# Mutational analysis of a minibinder against a pyridoxamine 5'-phosphate oxidase domain protein

The target is a pyridoxamine 5'-phosphate oxidase N-terminal domain-containing protein.

Target sequence: MSPGPMGDTGTNWSAFEAADPGLAAVVRERFGTYVHHALATLRADGSPRLSGIEADFRGGELWLGMMANSLKARDVRRDPRFSLLANPGEGTDMGGGDVRVSGRAVEIVDAEKVVWYVGESGAPVPLHLFRAELTEVVRTRVEGEEIVFQVWTPGHRTRVLRRGNDDSPPREDGVEGSADGS

Starting binder sequence: MEVVEYLLGRLRGVTPEDAAFFLRLIKPELDDAPEIGMSREKRERIFAEFWEAYLEVVRRAEE

This is the structural model for those sequences.
């Protein structure tokens, strides 16, 4: 059975959410705590640009609405790669973990879809609208004296890597006892 | 100014922490704005509007 229309995108928000619902819930929560987040894009010379952005989870997609002809919109039209950091807040416990989403911004040029989005979201016009195709999701948190990373990439189960307060390489959960004991 | 008015409206509806994060990011965006022809005077005026909106968010939260 082939996937439905959303599965044809392969790496959109809903595909990630289906693959790791627990991590997806955390990502939604962290992006939902604040409105403004940090977006990294690439300038024409390849140097990084940081800008502010609102992230909108709607209809199974992660939407990145950008003002028409803004510098960030020009960046992603030229090179669609982005990284998006949810506002980490304040505090030493990292707010239950910081989240970062990386991928490619896929522009939506269908006028009916843009009109729909503006009506649903209240975004100002003129708008350049993108949906995220995800390549990586990372949660970083502190657990006891360890830093714990949850790393998801398309087609792979989420990896959990742990690092203590020293120079030792990270340990990966589930690697020891790896043979299916079978 | 349509974009600035939209952003001011969104800013006034958030917490002080959220507004502070916005201010941290709007500054480098305005620093890059000469690439799109925005004058120093306009950049300074826009930043002042966002700063004033931030102060109002902080004041409201104290009430």

All structures and binding effects here are computed predictions, not measurements.

## 1. Candidate F22E

Binder F22, in helix 2, rests against target H36. Introducing F22E is predicted to decrease affinity. E22 still meets H36, and binder E2 and Y6 gain contacts, but the salt bridge from binder R10 to target E54 disappears. A carboxylate probably covers the histidine less well than an aromatic ring. The starting design remains the incumbent.

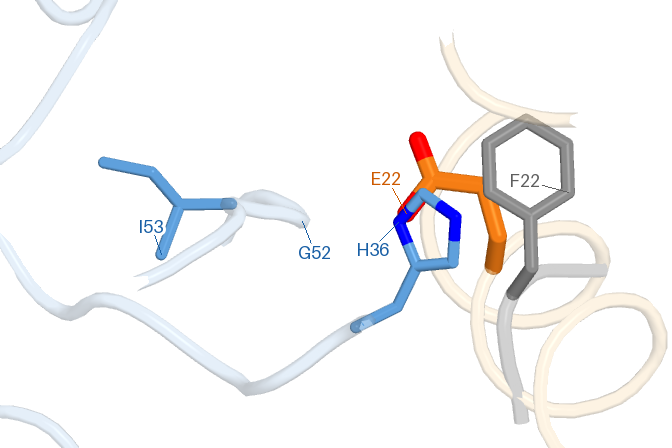
F22E with target H36, G52 and I53, showing the old side chain in gray, the new in orange and target residues in blue. These views use one predicted model apiece and draw its polar contacts as dashes; a bond that most other predictions lack is treated as absent in the text.

## 2. Candidate D18V

Binder D18, in helix 2, contacts target Y34 and V35 and hydrogen-bonds to the backbone of V35 and H36. The predicted effect of D18V is strongly unfavorable, and it is discarded. No reliable binding arrangement emerges. Valine's side chain cannot accept hydrogen bonds, which suggests that the aspartate anchors this target loop.

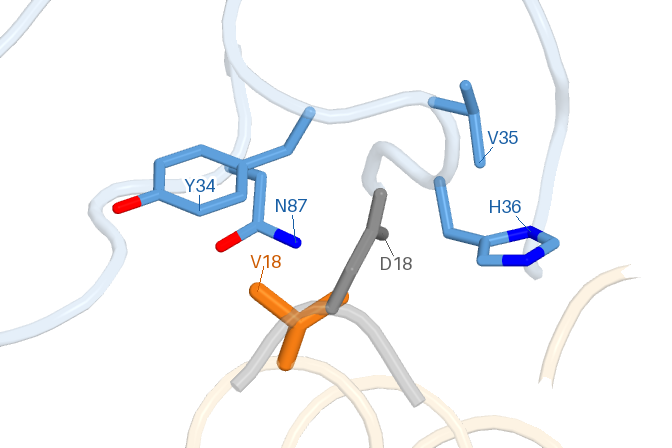
D18V with target Y34, V35, H36 and N87.

## 3. Candidate R10M+L25Y

Binder R10, in helix 1, pairs with target E54, while L25, in helix 2, sits against target A38, S51 and G52. R10M+L25Y is expected to weaken the complex greatly, so the incumbent stands. The binder cannot be placed with confidence. Methionine removes a charge and tyrosine may crowd a close-fitting site, but their effects cannot be separated.

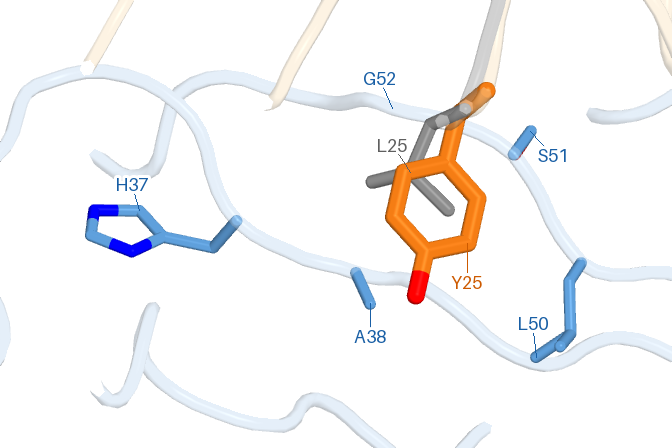
L25Y with target H37, A38, L50, S51 and G52.

## 4. Candidate F22Y

This mutation adds a hydroxyl to binder F22, which contacts target H36. The modeled complex suggests that F22Y tightens binding, and it becomes the incumbent. Y22 keeps H36 and also reaches target G52. The likely benefit is extra reach with aromatic packing preserved; no new hydrogen bond appears.

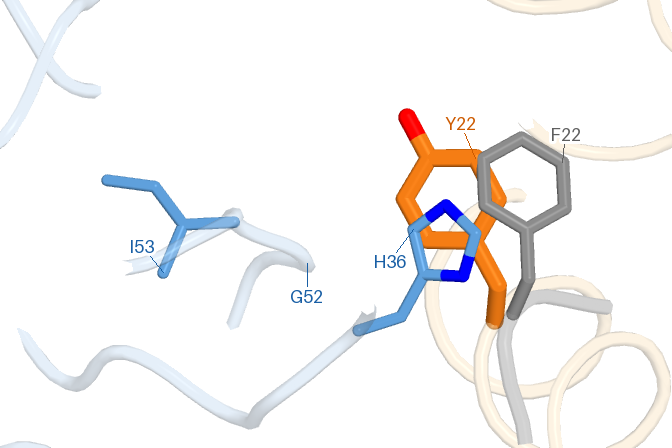
F22Y with target H36, G52 and I53.

## 5. Candidate E17P+Y22W

Binder E17, in helix 2, hydrogen-bonds to target Y34 and lies against the like-charged E90. Binder Y22 contacts target H36 and G52. With E17P+Y22W, the binder is expected to bind less tightly, and neither mutation is kept. P17 retains both neighbors without the hydrogen bond, W22 loses G52, and binder D18 loses a hydrogen bond to H36. Either proline's backbone constraint or tryptophan's bulk could be responsible.

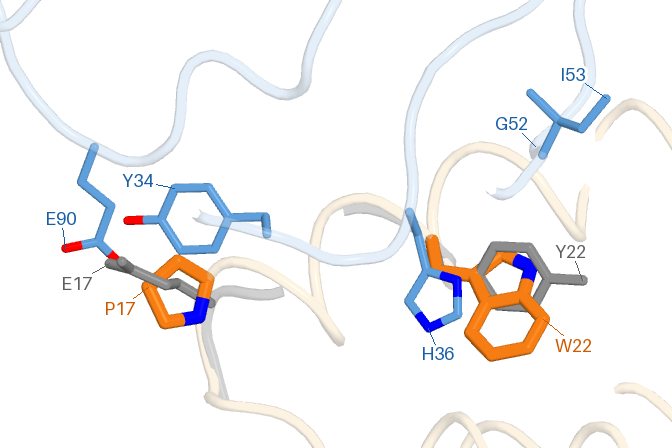
E17P+Y22W with target Y34, H36, G52, I53 and E90.

## 6. Candidate E29D+D32Y

In binder helix 2, E29 contacts target S51 and pairs with K72, while D32 forms salt bridges with target R43 and R49. Introducing E29D+D32Y lowers the predicted affinity, leaving the incumbent in place. D29 keeps K72, but Y32 loses both arginines and only grazes target L71. Binder E35 and I36 part from L71, and E35 from R49, although binder V3 and Y6 gain contacts. Disrupted charge pairing is a plausible cause.

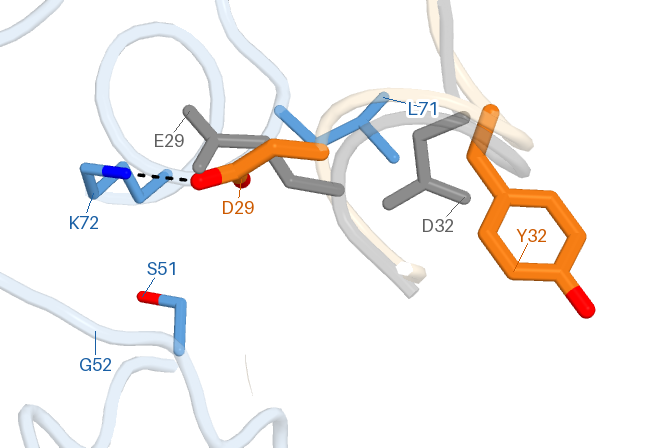
E29D+D32Y with target S51, G52, L71 and K72, the old binder superimposed on the new pose.

## 7. Candidate I36V

Binder I36, in helix 2, lies against target L71 and R74. I36V is expected to weaken the complex and is not retained. V36 touches the same residues despite being one carbon smaller, so the contacts do not explain the loss.

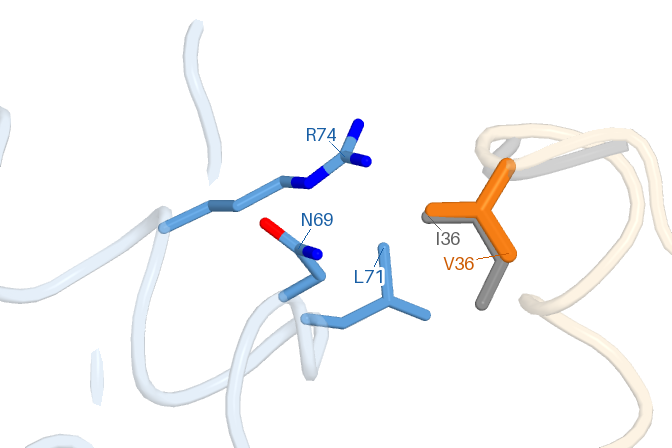
I36V with target N69, L71 and R74.

## 8. Candidate V3P

Binder V3, at the start of helix 1, contacts target M67. Modeling indicates that V3P tightens binding, and it joins F22Y in the incumbent. P3 keeps M67, which binder Y6 now also meets. Proline is often tolerated in a helix's first turn and may settle this one against the nonpolar methionine.

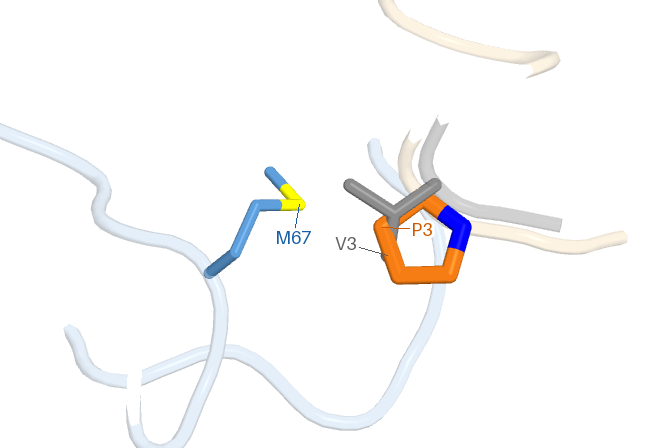
V3P with target M67.

## 9. Candidate V14W+F21L

Binder loop residue V14 contacts target V35 and H36. Binder F21, in helix 2, nestles among target H36, H37, A38, N87 and P88. With V14W+F21L, binding is expected to be far weaker, and the pair is dropped. W14 keeps its partners, but L21 retains only H37 and N87. Hydrogen bonds also rearrange: binder E17 exchanges partners, E29 gains a bond and D18 loses one to H36. Leucine probably underfills the ring's site, though tryptophan's bulk may contribute.

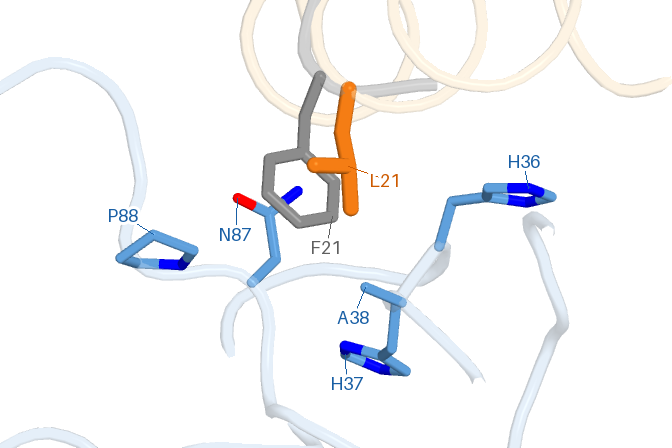
F21L with target H36, H37, A38, N87 and P88.

## 10. Candidate E17L+F21I

Binder E17 hydrogen-bonds to target Y34 and the E90 backbone, while binder F21 spans target H36–A38, N87 and P88. The computed effect of E17L+F21I is unfavorable, so the incumbent stays. L17 touches Y34 and E90 without hydrogen bonding, and I21 loses A38 and P88, although binder D18 gains a backbone hydrogen bond to N87. Again an aliphatic side chain seems a poor substitute for the ring, but neither mutation is isolated.

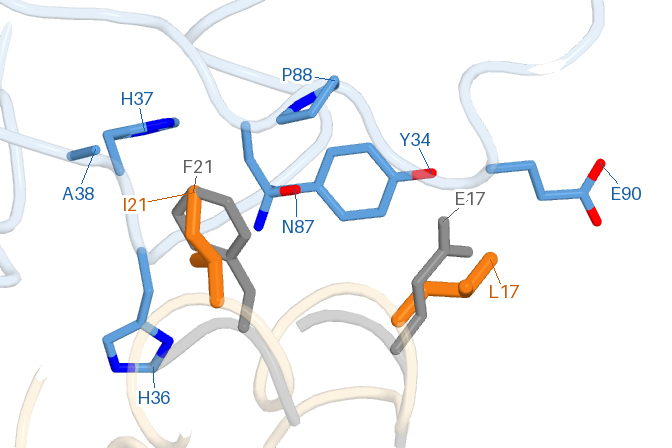
E17L+F21I with target Y34, H36, H37, A38, N87, P88 and E90.

## 11. Candidate E2D+P28A

Neither binder E2, in the N-terminal loop, nor P28, in helix 2, contacts the target consistently. E2D+P28A is expected to strengthen the complex, and both are carried forward. D2 remains unengaged, and A28 just brushes target L50. Binder M1 and Y6 gain target V125, and binder E29 hydrogen-bonds to the target G52 backbone. Binder P3, Y22 and I36 lose target M67, G52 and R74, respectively. Removing a mid-helix proline may let helix 2 seat better, although E2D could contribute.

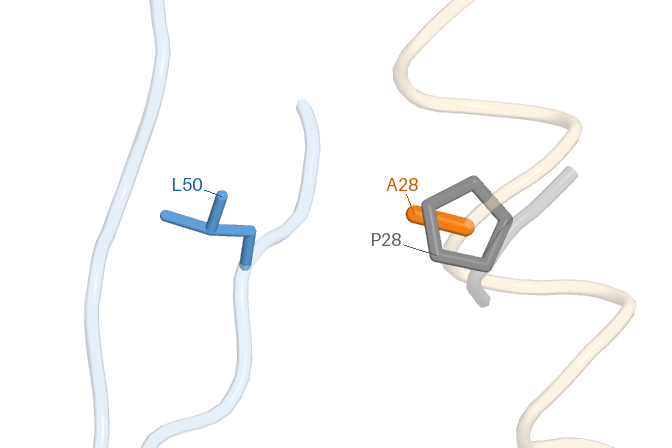
P28A with target L50.

## 12. Candidate E17M

Binder E17 still hydrogen-bonds to target Y34 and the backbone of E90, close to that residue's negative charge. Introducing E17M leaves predicted affinity about unchanged, and it is not adopted. M17 lies against target Y34, N87, G89 and E90, while binder P3 and Y22 regain target M67 and G52. Added packing and relief of repulsion may offset the lost hydrogen bonds.

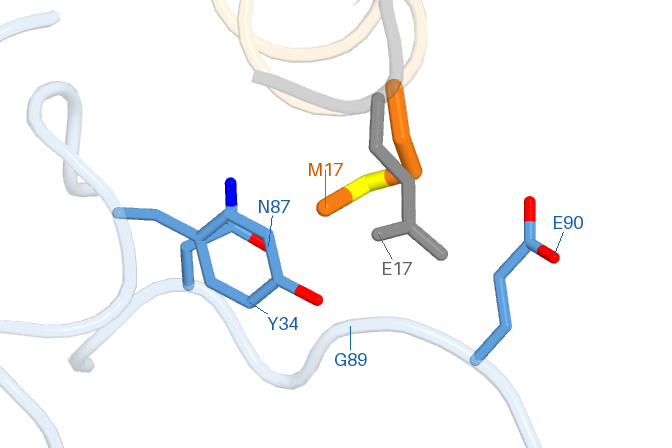
E17M with target Y34, N87, G89 and E90.

## 13. Candidate I36V

In the present incumbent, binder I36 contacts only target L71. The predicted effect of I36V is now roughly neutral, and isoleucine stays. V36 preserves that contact. The contrast with candidate 7 suggests that the extra carbon's value depends on how helix 2 sits.

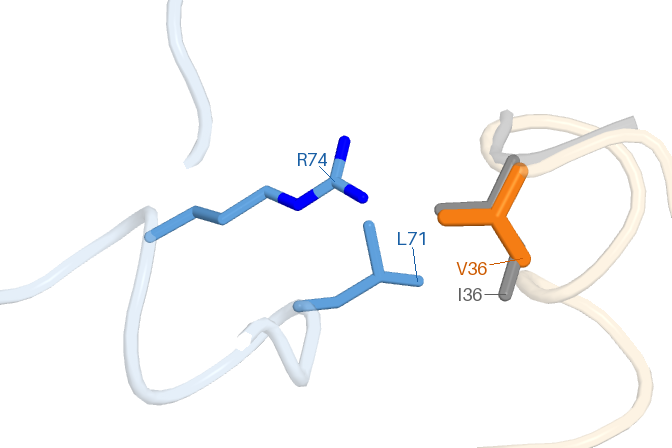
I36V with target L71 and R74.

## 14. Candidate L11M+W51R

Binder L11, in helix 1, lightly touches target H36, while binder W51, in helix 3, has no persistent target contact. L11M+W51R is expected to strengthen the complex and becomes the incumbent. M11 remains marginal and R51 unengaged, but binder Y22 regains target G52. Contacts at the mutated positions do not explain the gain, which may arise indirectly from either mutation.

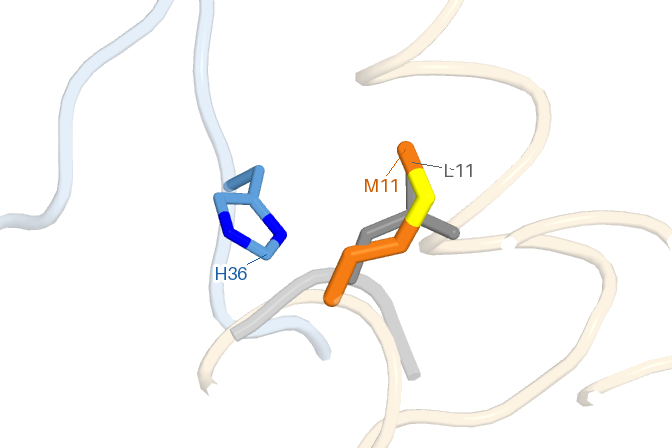
L11M with target H36.

## 15. Candidate D32L

Binder D32 pairs with target R43 and R49. The modeled complex suggests that D32L loosens binding greatly relative to the incumbent, which is retained. L32 scarcely reaches the arginines. Binder Y6 also loses target A123, and binder E29 its hydrogen bond to target G52. Together with candidate 6, this implies that the arginine pair calls for a negative charge.

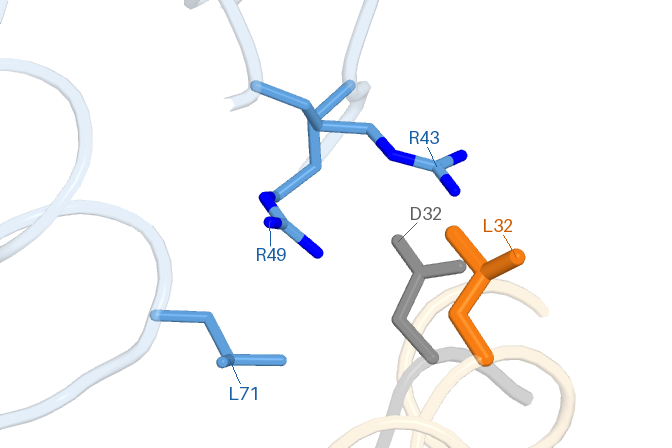
D32L with target R43, R49 and L71.

## 16. Candidate Y6W+F21H

Binder Y6, in helix 1, contacts target M67, A123 and V125, while binder F21 lies between target H36–A38 and N87–P88. With Y6W+F21H, the binder is expected to bind far less tightly, and neither is kept. W6 trades A123 and V125 for target P124, and H21 loses A38 and P88. Binder D18 loses a hydrogen bond to H36, and binder Y22 loses target G52. Histidine may be too small and polar here, though Y6W could share responsibility.

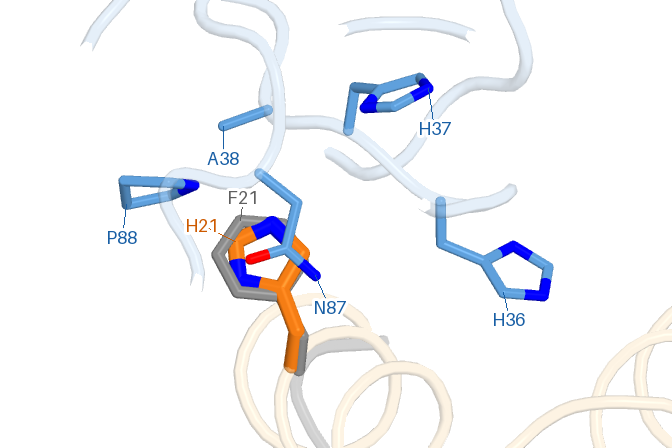
F21H with target H36, H37, A38, N87 and P88.

## Final design

The best design carries E2D+V3P+L11M+F22Y+P28A+W51R. It is predicted to bind far better than the starting binder, with a confidently modeled interface.

Final binder sequence: MDPVEYLLGRMRGVTPEDAAFYLRLIKAELDDAPEIGMSREKRERIFAEFREAYLEVVRRAEE

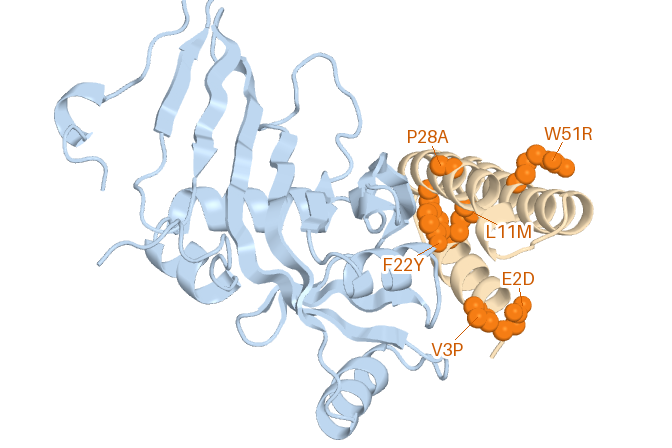
The final complex, with the target in pale blue, the binder in pale orange and side chains that differ from the start as orange spheres.

## What the target wants from a binder

The predictions favor an interface carried by binder helix 2, with carboxylates at D18, for the target V35–H36 backbone, and D32, for target R43 and R49. Binder E29 and E35 extend the charge pairing. Between these anchors, the models favor phenylalanine at 21 and tyrosine at 22, with L25 against target A38, S51 and G52. Binder helix 1 adds packing on target M67 through P3, Y6 and L7, and a salt bridge from R10 to target E54. Proline suits the start of that helix, whereas its removal from the middle of helix 2 accompanies a predicted gain.

Methionine appears tolerated at binder position 17, and valine at 36 only in some contexts. The predictions argue most clearly against hydrophobic replacements for D18 or D32 and against glutamate at 22. Smaller residues at 21, and the R10M+L25Y combination, also look unfavorable, although that evidence comes only from paired mutations.